Client: A tryptophan sits in a loop at the site I care about on my target, an RNA helicase from Bacillota. My binder is a nanobody.

The target sequence is: MKRLKIMLDFISGPLWKDVFDTQKKELVTGIEVVDNDEYLQKINEEIQALYSFYYKINYNNEPVYFDKKQERLDKEKMLDLLGRLIDRINEINDGSFVIDDRETERIRNL

The starting nanobody is: QVKLEESGGGLVQAGGSLRLSCAASERLGSTDNMAWFRQAPGAEREFVAVISWRTGRTYYADSVKGRFTISRDNAKVTVYLQMNNLKREDTAVYFCAVFDGRRSDSSGAVYVYWGQGTQVTVSS

A model of the two together, with the target as the first chain:
Amino acid sequence: MKRLKIMLDFISGPLWKDVFDTQKKELVTGIEVVDNDEYLQKINEEIQALYSFYYKINYNNEPVYFDKKQERLDKEKMLDLLGRLIDRINEINDGSFVIDDRETERIRNL
Amino acid sequence: QVKLEESGGGLVQAGGSLRLSCAASERLGSTDNMAWFRQAPGAEREFVAVISWRTGRTYYADSVKGRFTISRDNAKVTVYLQMNNLKREDTAVYFCAVFDGRRSDSSGAVYVYWGQGTQVTVSS
């Protein structure tokens, strides 16, 4: 059974796209119903942009800085977005995959 | 701790090309990022490019967009920087770096592992 990873990183995630699709010539999750769902892709882009904004490069004499304060201030906003992402995934899940959510619990405990 | 070994630096004429490599001594995690920074004489170190190790997503400084390409070879645990149309202002020591934003101090300063640097000199 395939696993849909939900993970956050700079300019990556939460839908973890680490499978190369030779026809599209791009990286995808490898779960077709997820990769083809436009609503999921829009929420994914919003979450990715929000999370990536916490990274500051060449900021305050640090080569890389993660704005932990801003992440905590955004806690409820991020939980809402992740919740909407997960709800949509559950709506379209045809039983071919399971969700491996590695972020919601971490953010809940901020 | 991870060790980074850079190579490929040298002297090149303006308009020329050069390819830098950086090999990591151990496997990288799914949330690790590999990056290039550079430092010209008398200047502060500046960001050049970054690639997400697992997903291959990239981000570039405005000064190098369209001329530089960062890429990776997961099997060799190696990141590359292809530098085209080199300019005199690209002259610098180029440093390979690895970081994961979750590995930071309480203030948010991210722990960065640095290579030794490789000199790139662009002559007129």
């Amino acid at each position: 059974m395939k696993r849909l990873k939900i993970m956050l990183d700079f300019i990556s995630g939460p839908l973890w796209k680490d499978v190369f699709d030779t026809q599209k010539k791009e990286l995808v999750t490898g779960i077709e119903v997820v990769d083809n769902d436009e609503y999921l892709q829009k929420i994914n882009e919003e979450i990715q942009a929000l999370y990536s904004f916490y990274y500051k490069i060449n900021y305050n004499n640090e080569p890389v800085y993660f704005d932990k304060k801003q992440e905590r201030l955004d806690k409820e906003k991020m939980l809402d977005l992740l919740g909407r992402l997960i709800d949509r995934i559950n709506e379209i899940n045809d039983g071919s995959f399971v969700i491996d959510d590695r972020e919601t619990e971490r953010i809940r405990n901020l | 701790q991870v060790k980074l070994e850079e190579s490929g630096g040298g002297l090149v004429q303006a308009g020329g090309s050069l390819r830098l490599s950086c090999a990591a001594s151990e496997r990288l995690g799914s949330t690790d990022n590999m990056a290039w920074f550079r430092q010209a004489p008398g200047a502060e170190r500046e960001f050049v490019a970054v690639i997400s190790w697992r997903t291959g997503r990239t981000y570039y400084a405005d000064s190098v967009k369209g001329r530089f390409t960062i890429s990776r070879d997961n099997a060799k645990v190696t990141v590359y920087l292809q530098m085209n149309n080199l300019k005199r202002e690209d002259t610098a020591v180029y440093f390979c770096a690895v970081f994961d934003g979750r590995r930071s101090d309480s203030s948010g300063a991210v722990y960065v592992y640095w290579g030794q640097g490789t000199q790139v000199t662009v002559s007129s």

How do they meet?

Consultant: All structures and outcomes here are computed predictions, with no experimental measurements behind them. Numbering runs sequentially along each chain, without an antibody scheme. That tryptophan is target W16, and the nanobody's CDR1 and CDR2 lie against the loop region from target D9 to W16. CDR3 runs along the target strand V64 to F66, while framework residues cover target I57 and P63. Each variant is compared with the reference, meaning the best design so far.

Client: What does S107->I do in CDR3?

Consultant: It is predicted to be harmless, with no gain either, so the reference stays. Serine and isoleucine both hydrogen-bond to target Y65 through their backbone, which probably explains why the side chain matters little.

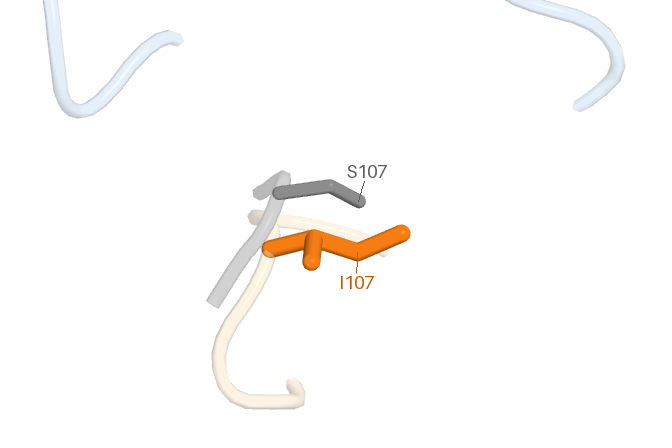
Close-up of S107->I, with the old side chain gray and the new one orange; target residues, blue in these views, are too distant to appear here. Only one of the repeated predictions is pictured each time, with dashes for its possible hydrogen bonds; the text follows the consensus of the predictions, so the two can differ.

Client: And V110->T, further along CDR3?

Consultant: That is predicted to be harmful, and we keep valine. Both residues pair backbone to backbone with target V64, but valine rests against target V64, Y65 and F66, whereas threonine touches only V64. Exchanging a methyl for a hydroxyl likely suits this hydrophobic patch poorly.

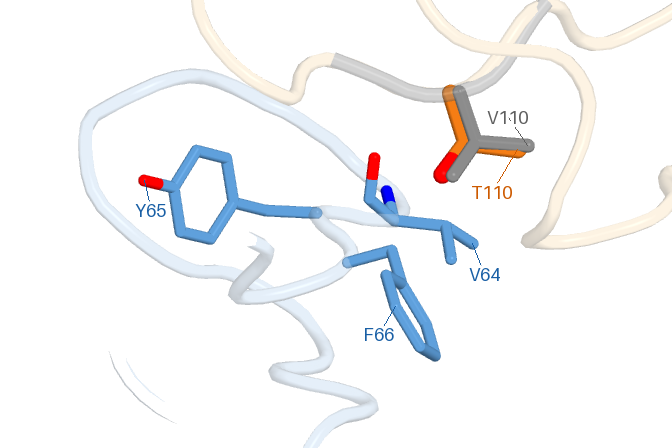
V110->T beside target V64, Y65 and F66.

Client: How about T31->H in CDR1?

Consultant: The mutation is predicted to be neutral and is not adopted. Threonine touches target D9; histidine hydrogen-bonds to it and also reaches target M7 and W16. Meanwhile, binder N33 and T55 lose their hydrogen bonds to target D9 and S12, respectively, so gains and losses may cancel.

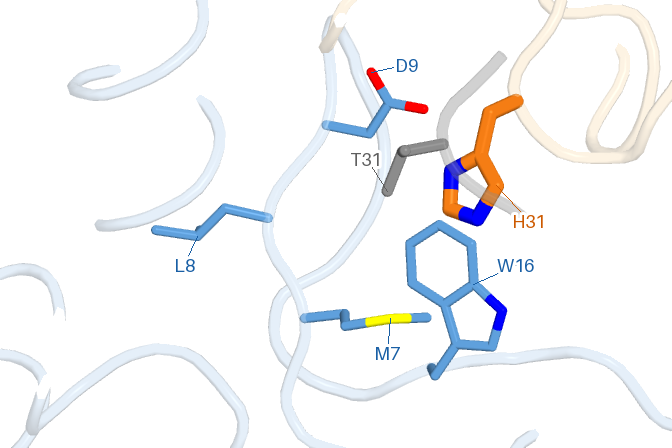
T31->H with target M7, L8, D9 and W16.

Client: What happens with G108->L in CDR3?

Consultant: It is predicted to destabilize the complex severely, so it is dropped. Glycine makes a backbone hydrogen bond with the backbone of target F66, and with leucine the nanobody has no reliable placement. A bulky, branched side chain may not fit so close to the strand.

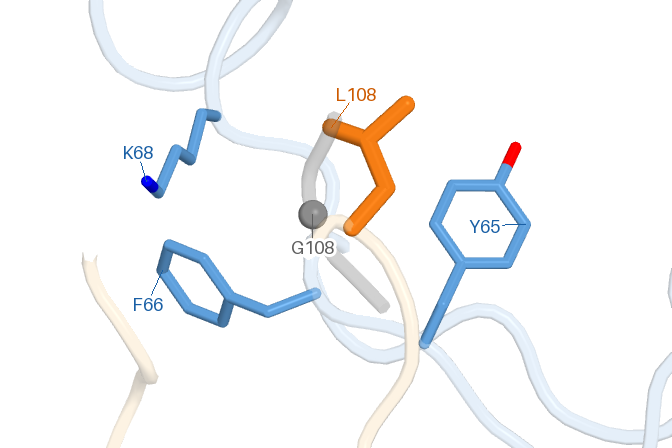
G108->L near target Y65, F66 and K68.

Client: Suppose S30->M in CDR1 comes with V110->W?

Consultant: The pair is predicted to be very harmful and is discarded. Binder S30 only grazes target M7, D9 and W16, while V110 sits snugly on the strand. The variant's binding geometry is uncertain. Tryptophan may be too large there, though methionine could share the blame.

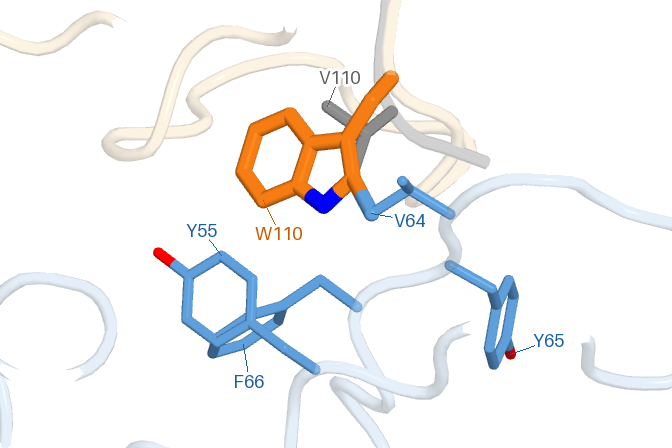
V110->W among target Y55, V64, Y65 and F66.

Client: What about R102->T with V110->R, both in CDR3?

Consultant: Together they are predicted to destabilize the complex greatly, leaving the reference unchanged. Binder R102 normally forms a salt bridge with target E103 and a hydrogen bond to the backbone of target L8. No dependable arrangement emerges for the variant. Threonine cannot supply that charge, and arginine puts one on a hydrophobic patch, so either could be responsible.

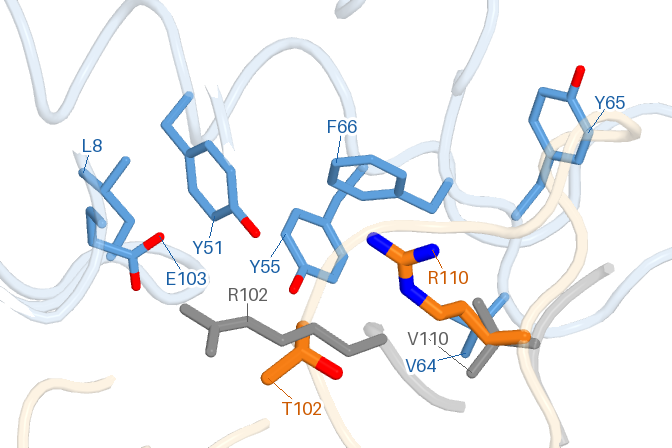
V110->R and R102->T laid onto the earlier design's pose, with target L8, Y55, V64, F66 and E103.

Client: And G108->L combined with V110->E?

Consultant: This is predicted to be strongly harmful, and neither is kept. Both original residues pair with the target strand, but the variant cannot be placed with confidence. Leucine alone already does that, so we learn little about glutamate.

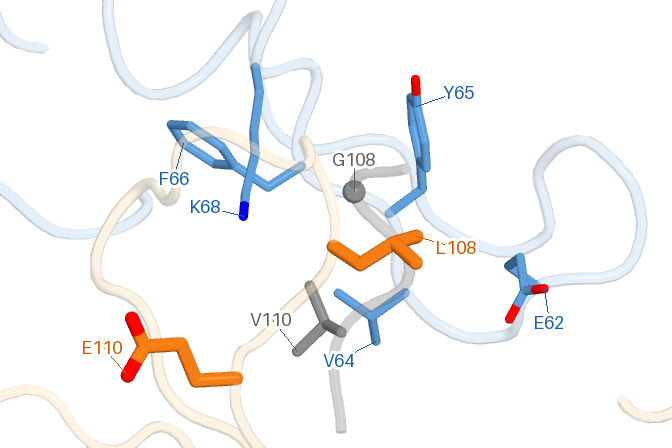
G108->L and V110->E laid onto the earlier design's pose, near target E62, V64, Y65, F66 and K68.

Client: What does R57->S do in CDR2?

Consultant: It is predicted to be helpful and becomes the reference. Arginine touches target I11 and hydrogen-bonds to target Q48. Serine gives up Q48 but keeps the I11 contact and adds a hydrogen bond to its backbone. That short link may compensate, although contacts also shift elsewhere and the cause is uncertain.

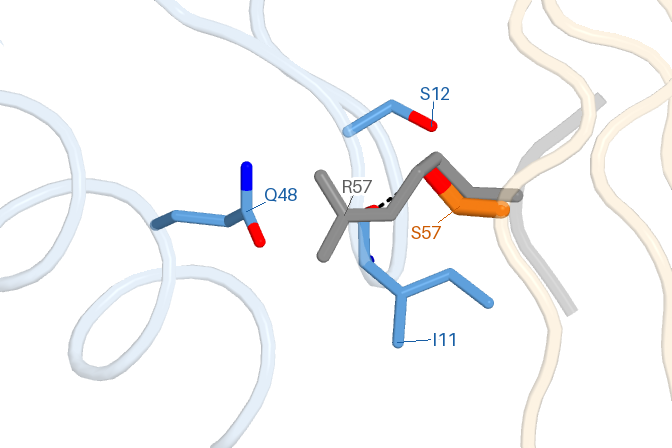
R57->S with target I11, S12 and Q48.

Client: On that background, what about G108->S?

Consultant: Serine is predicted to stabilize the complex, so the reference now carries S57 and S108. It preserves glycine's backbone pairing with target F66, adds another hydrogen bond to that backbone, and leans against target K68. A small polar side chain apparently fits where leucine does not.

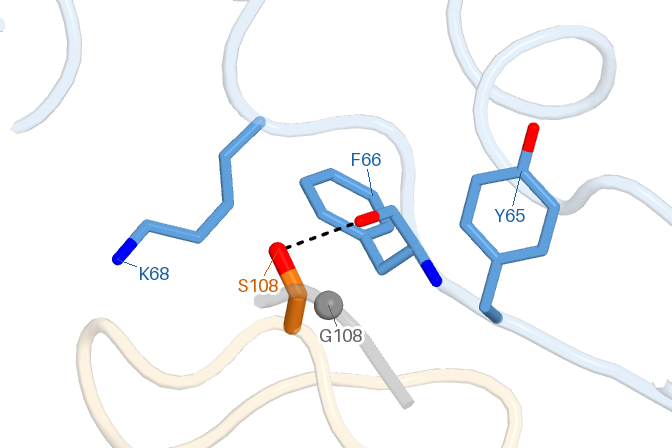
G108->S beside target Y65, F66 and K68.

Client: And S106->R, nearby in CDR3?

Consultant: It is predicted to be highly harmful, so serine stays. The backbone hydrogen bond to target K68 survives, and arginine adds a hydrogen bond to target Y51 and a salt bridge with target E103. However, it presses against the target's own R106, while binder S52 loses its bond to target S12 and binder R54 its salt bridge with target D9. Repulsion and those distant losses plausibly outweigh the gains.

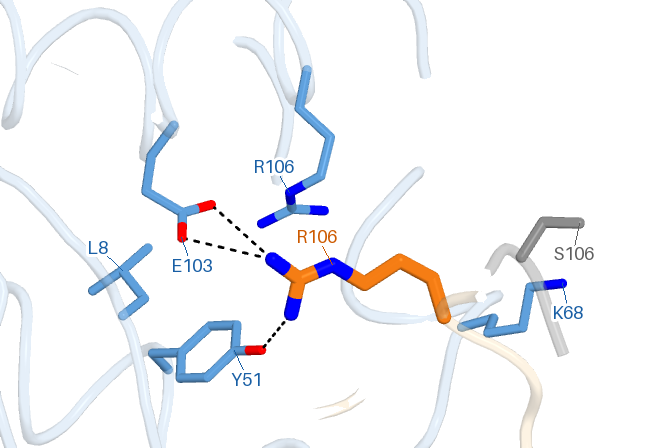
S106->R among target L8, Y51, K68, E103 and R106.

Client: How does A109->P fare in the same loop?

Consultant: It is predicted to destabilize the complex sharply and is set aside. Alanine has no consistent target contact in this reference, yet proline leaves the binding mode unresolved. Its ring restricts the backbone, which may stop binder S108 and V110 on either side from pairing with the strand.

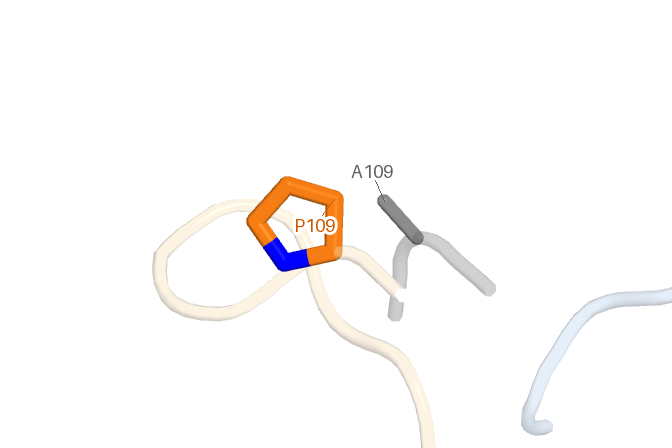
A109->P laid onto the earlier design's pose, with no target residue near enough to be drawn.

Client: What about F99->T with D100->Y, early in CDR3?

Consultant: That combination is predicted to be very harmful and is not retained. Binder F99 lies against target F10 and V64, while D100 merely brushes target Y55. The variant has no trustworthy docking position. Losing the aromatic ring could leave a hydrophobic gap, but the added tyrosine might also interfere.

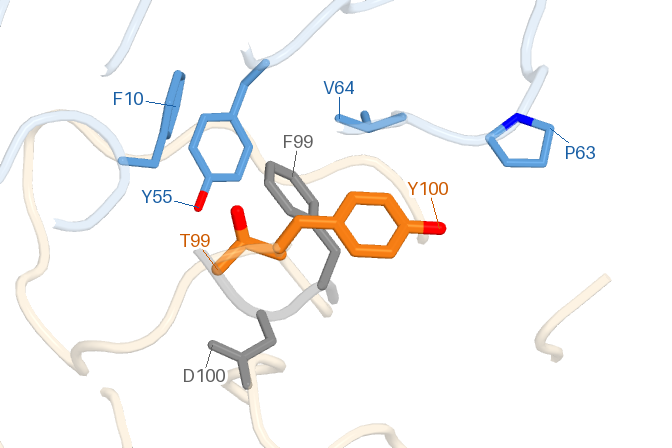
F99->T and D100->Y with target F10, Y55, P63 and V64.

Client: Does reversing a CDR3 charge with R103->E change anything?

Consultant: Yes, it is predicted to be severely harmful, and arginine remains. Arginine touches target F66 and sits near the like charge of target R106. Glutamate keeps the F66 contact, forms a salt bridge with target K68, and makes backbone hydrogen bonds to target Y51 and Y55. These contacts look favorable and do not explain the result.

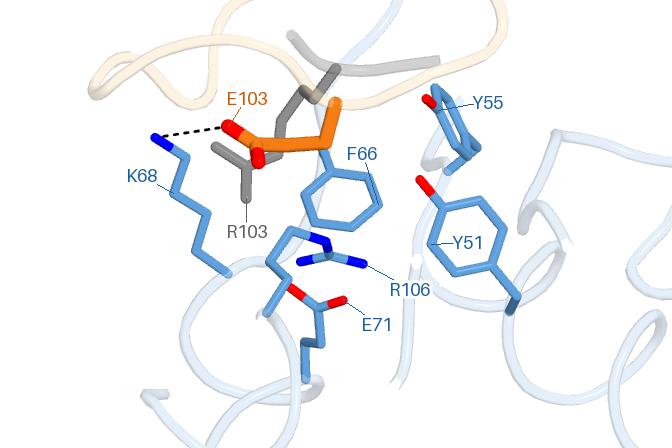
R103->E among target Y51, Y55, F66, K68, E71 and R106.

Client: And R102->Y next door?

Consultant: Tyrosine is predicted to destabilize the complex greatly, so the reference holds. It still touches target M7 and makes a backbone hydrogen bond to target D9, but loses arginine's salt bridge with target E103 and its bonds to target L8 and Y55. Binder S52 and T55 also lose their hydrogen bonds to target S12. A neutral ring seems a poor substitute for a flexible, charged hydrogen-bond donor.

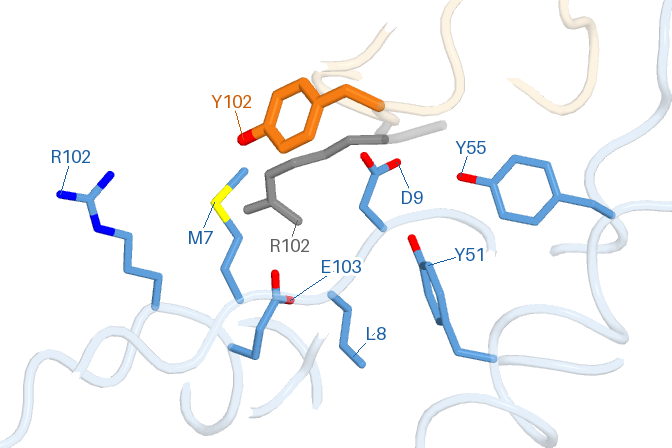
R102->Y with target M7, L8, D9, Y55 and E103.

Client: What if T31->F in CDR1 accompanies G101->V in CDR3?

Consultant: They are predicted to be extremely harmful together, and both are dropped. Binder T31 touches target D9 and W16, while the G101 backbone hydrogen-bonds to target Y55 and the backbone of target F10. The variant's placement is unreliable. Since position 31 tolerates histidine, I suspect crowding at 101, but valine is not tested alone.

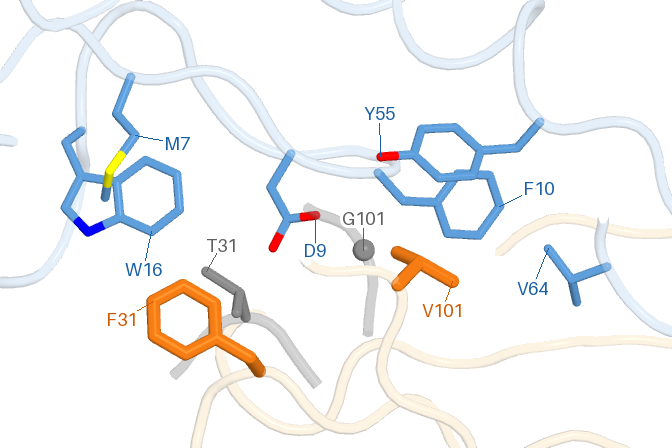
G101->V and T31->F near target D9, F10, W16 and Y55.

Client: What about S57->R, the reversal, along with Y111->K in CDR3?

Consultant: This variant is predicted to stabilize the complex and becomes the reference. Arginine gives up serine's bond to the target I11 backbone but still touches I11, regains the hydrogen bond to target Q48, and forms a salt bridge with target E45. Neither tyrosine nor lysine at 111 contacts the target consistently. The salt bridge may help, but serine is favored on the earlier background and lysine could act indirectly, so neither mutation can take the credit alone.

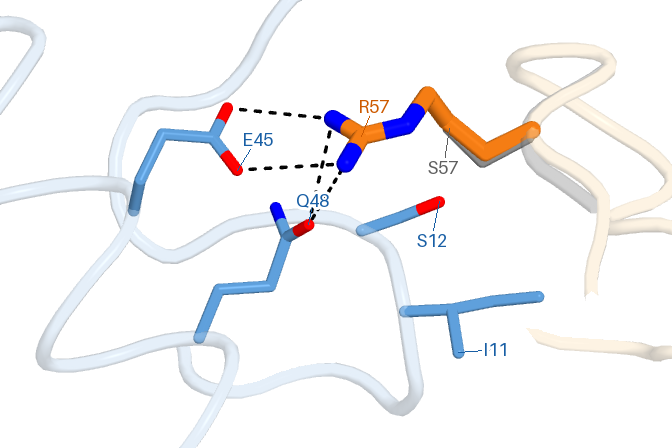
S57->R with target I11, S12, E45 and Q48.

Client: How do R54->Y in CDR2 and F99->I do together?

Consultant: They are predicted to be strongly harmful and are not carried forward. Binder R54 forms a salt bridge with target D9, lies against target W16, and bonds to the backbone of target K17; tyrosine only skims target D18. At 99, isoleucine keeps target V64 but loses phenylalanine's contacts with target F10 and Y55. Either loss could matter.

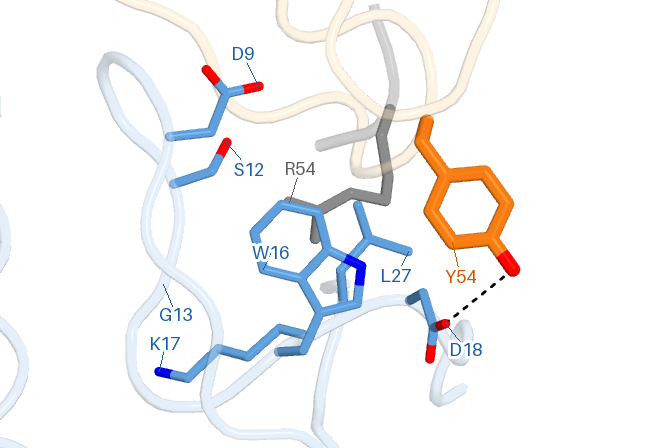
R54->Y near target D9, S12, W16, K17 and D18.

Client: And R102->Q?

Consultant: It is predicted to be harmful, though less so than tyrosine, and arginine stays. Glutamine preserves the contact with target M7 and the hydrogen bonds to target L8 and Y55, losing only the salt bridge with target E103. That suggests the positive charge itself contributes.

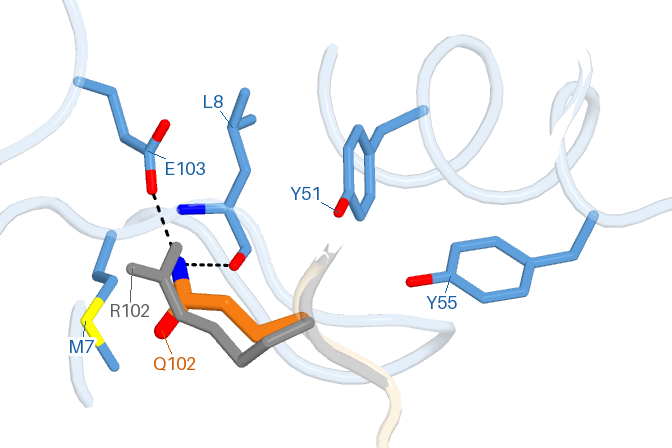
R102->Q with target M7, L8, Y51, Y55 and E103.

Client: Which design is best overall?

Consultant: The one carrying G108->S and Y111->K, with position 57 back at arginine. It is predicted to be far better than the start, and its interface is modelled with confidence.

Its sequence is: QVKLEESGGGLVQAGGSLRLSCAASERLGSTDNMAWFRQAPGAEREFVAVISWRTGRTYYADSVKGRFTISRDNAKVTVYLQMNNLKREDTAVYFCAVFDGRRSDSSSAVKVYWGQGTQVTVSS

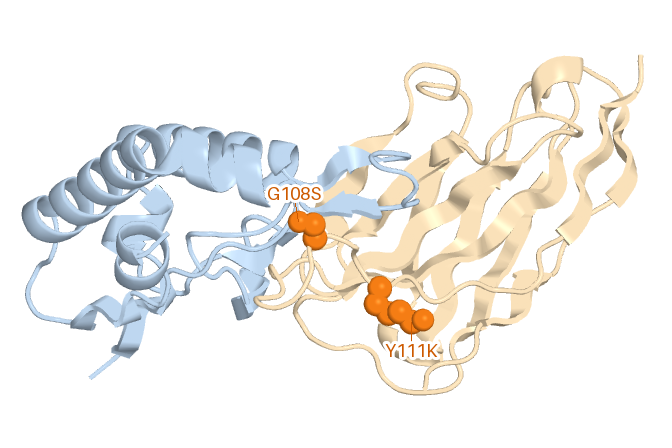
The whole final complex, with the target pale blue, the binder pale orange, and side chains that differ from the start as orange spheres.

Client: So what does this target want from a binder?

Consultant: The predictions favor a CDR3 that pairs with the target strand from V64 to F66, using a small serine at binder 108 and a hydrophobic valine at 110. They also favor binder R102 facing target E103, and keeping binder R103, which reaches target E71 in the final model.

With evidence only from paired mutations, they support binder F99 against target F10, Y55 and V64, glycine at 101, and R54 against target D9 and W16. Binder 57 works as serine, or as arginine alongside K111, while 31 and 107 tolerate the changes tried singly. The framework contacts with target I57 and P63 remain untested.

On the binder, the predictions argue against bulk at 108, proline at 109, a polar residue at 110, arginine at 106, and removing the positive charge at 102 or reversing it at 103, even when the replacement makes attractive new contacts.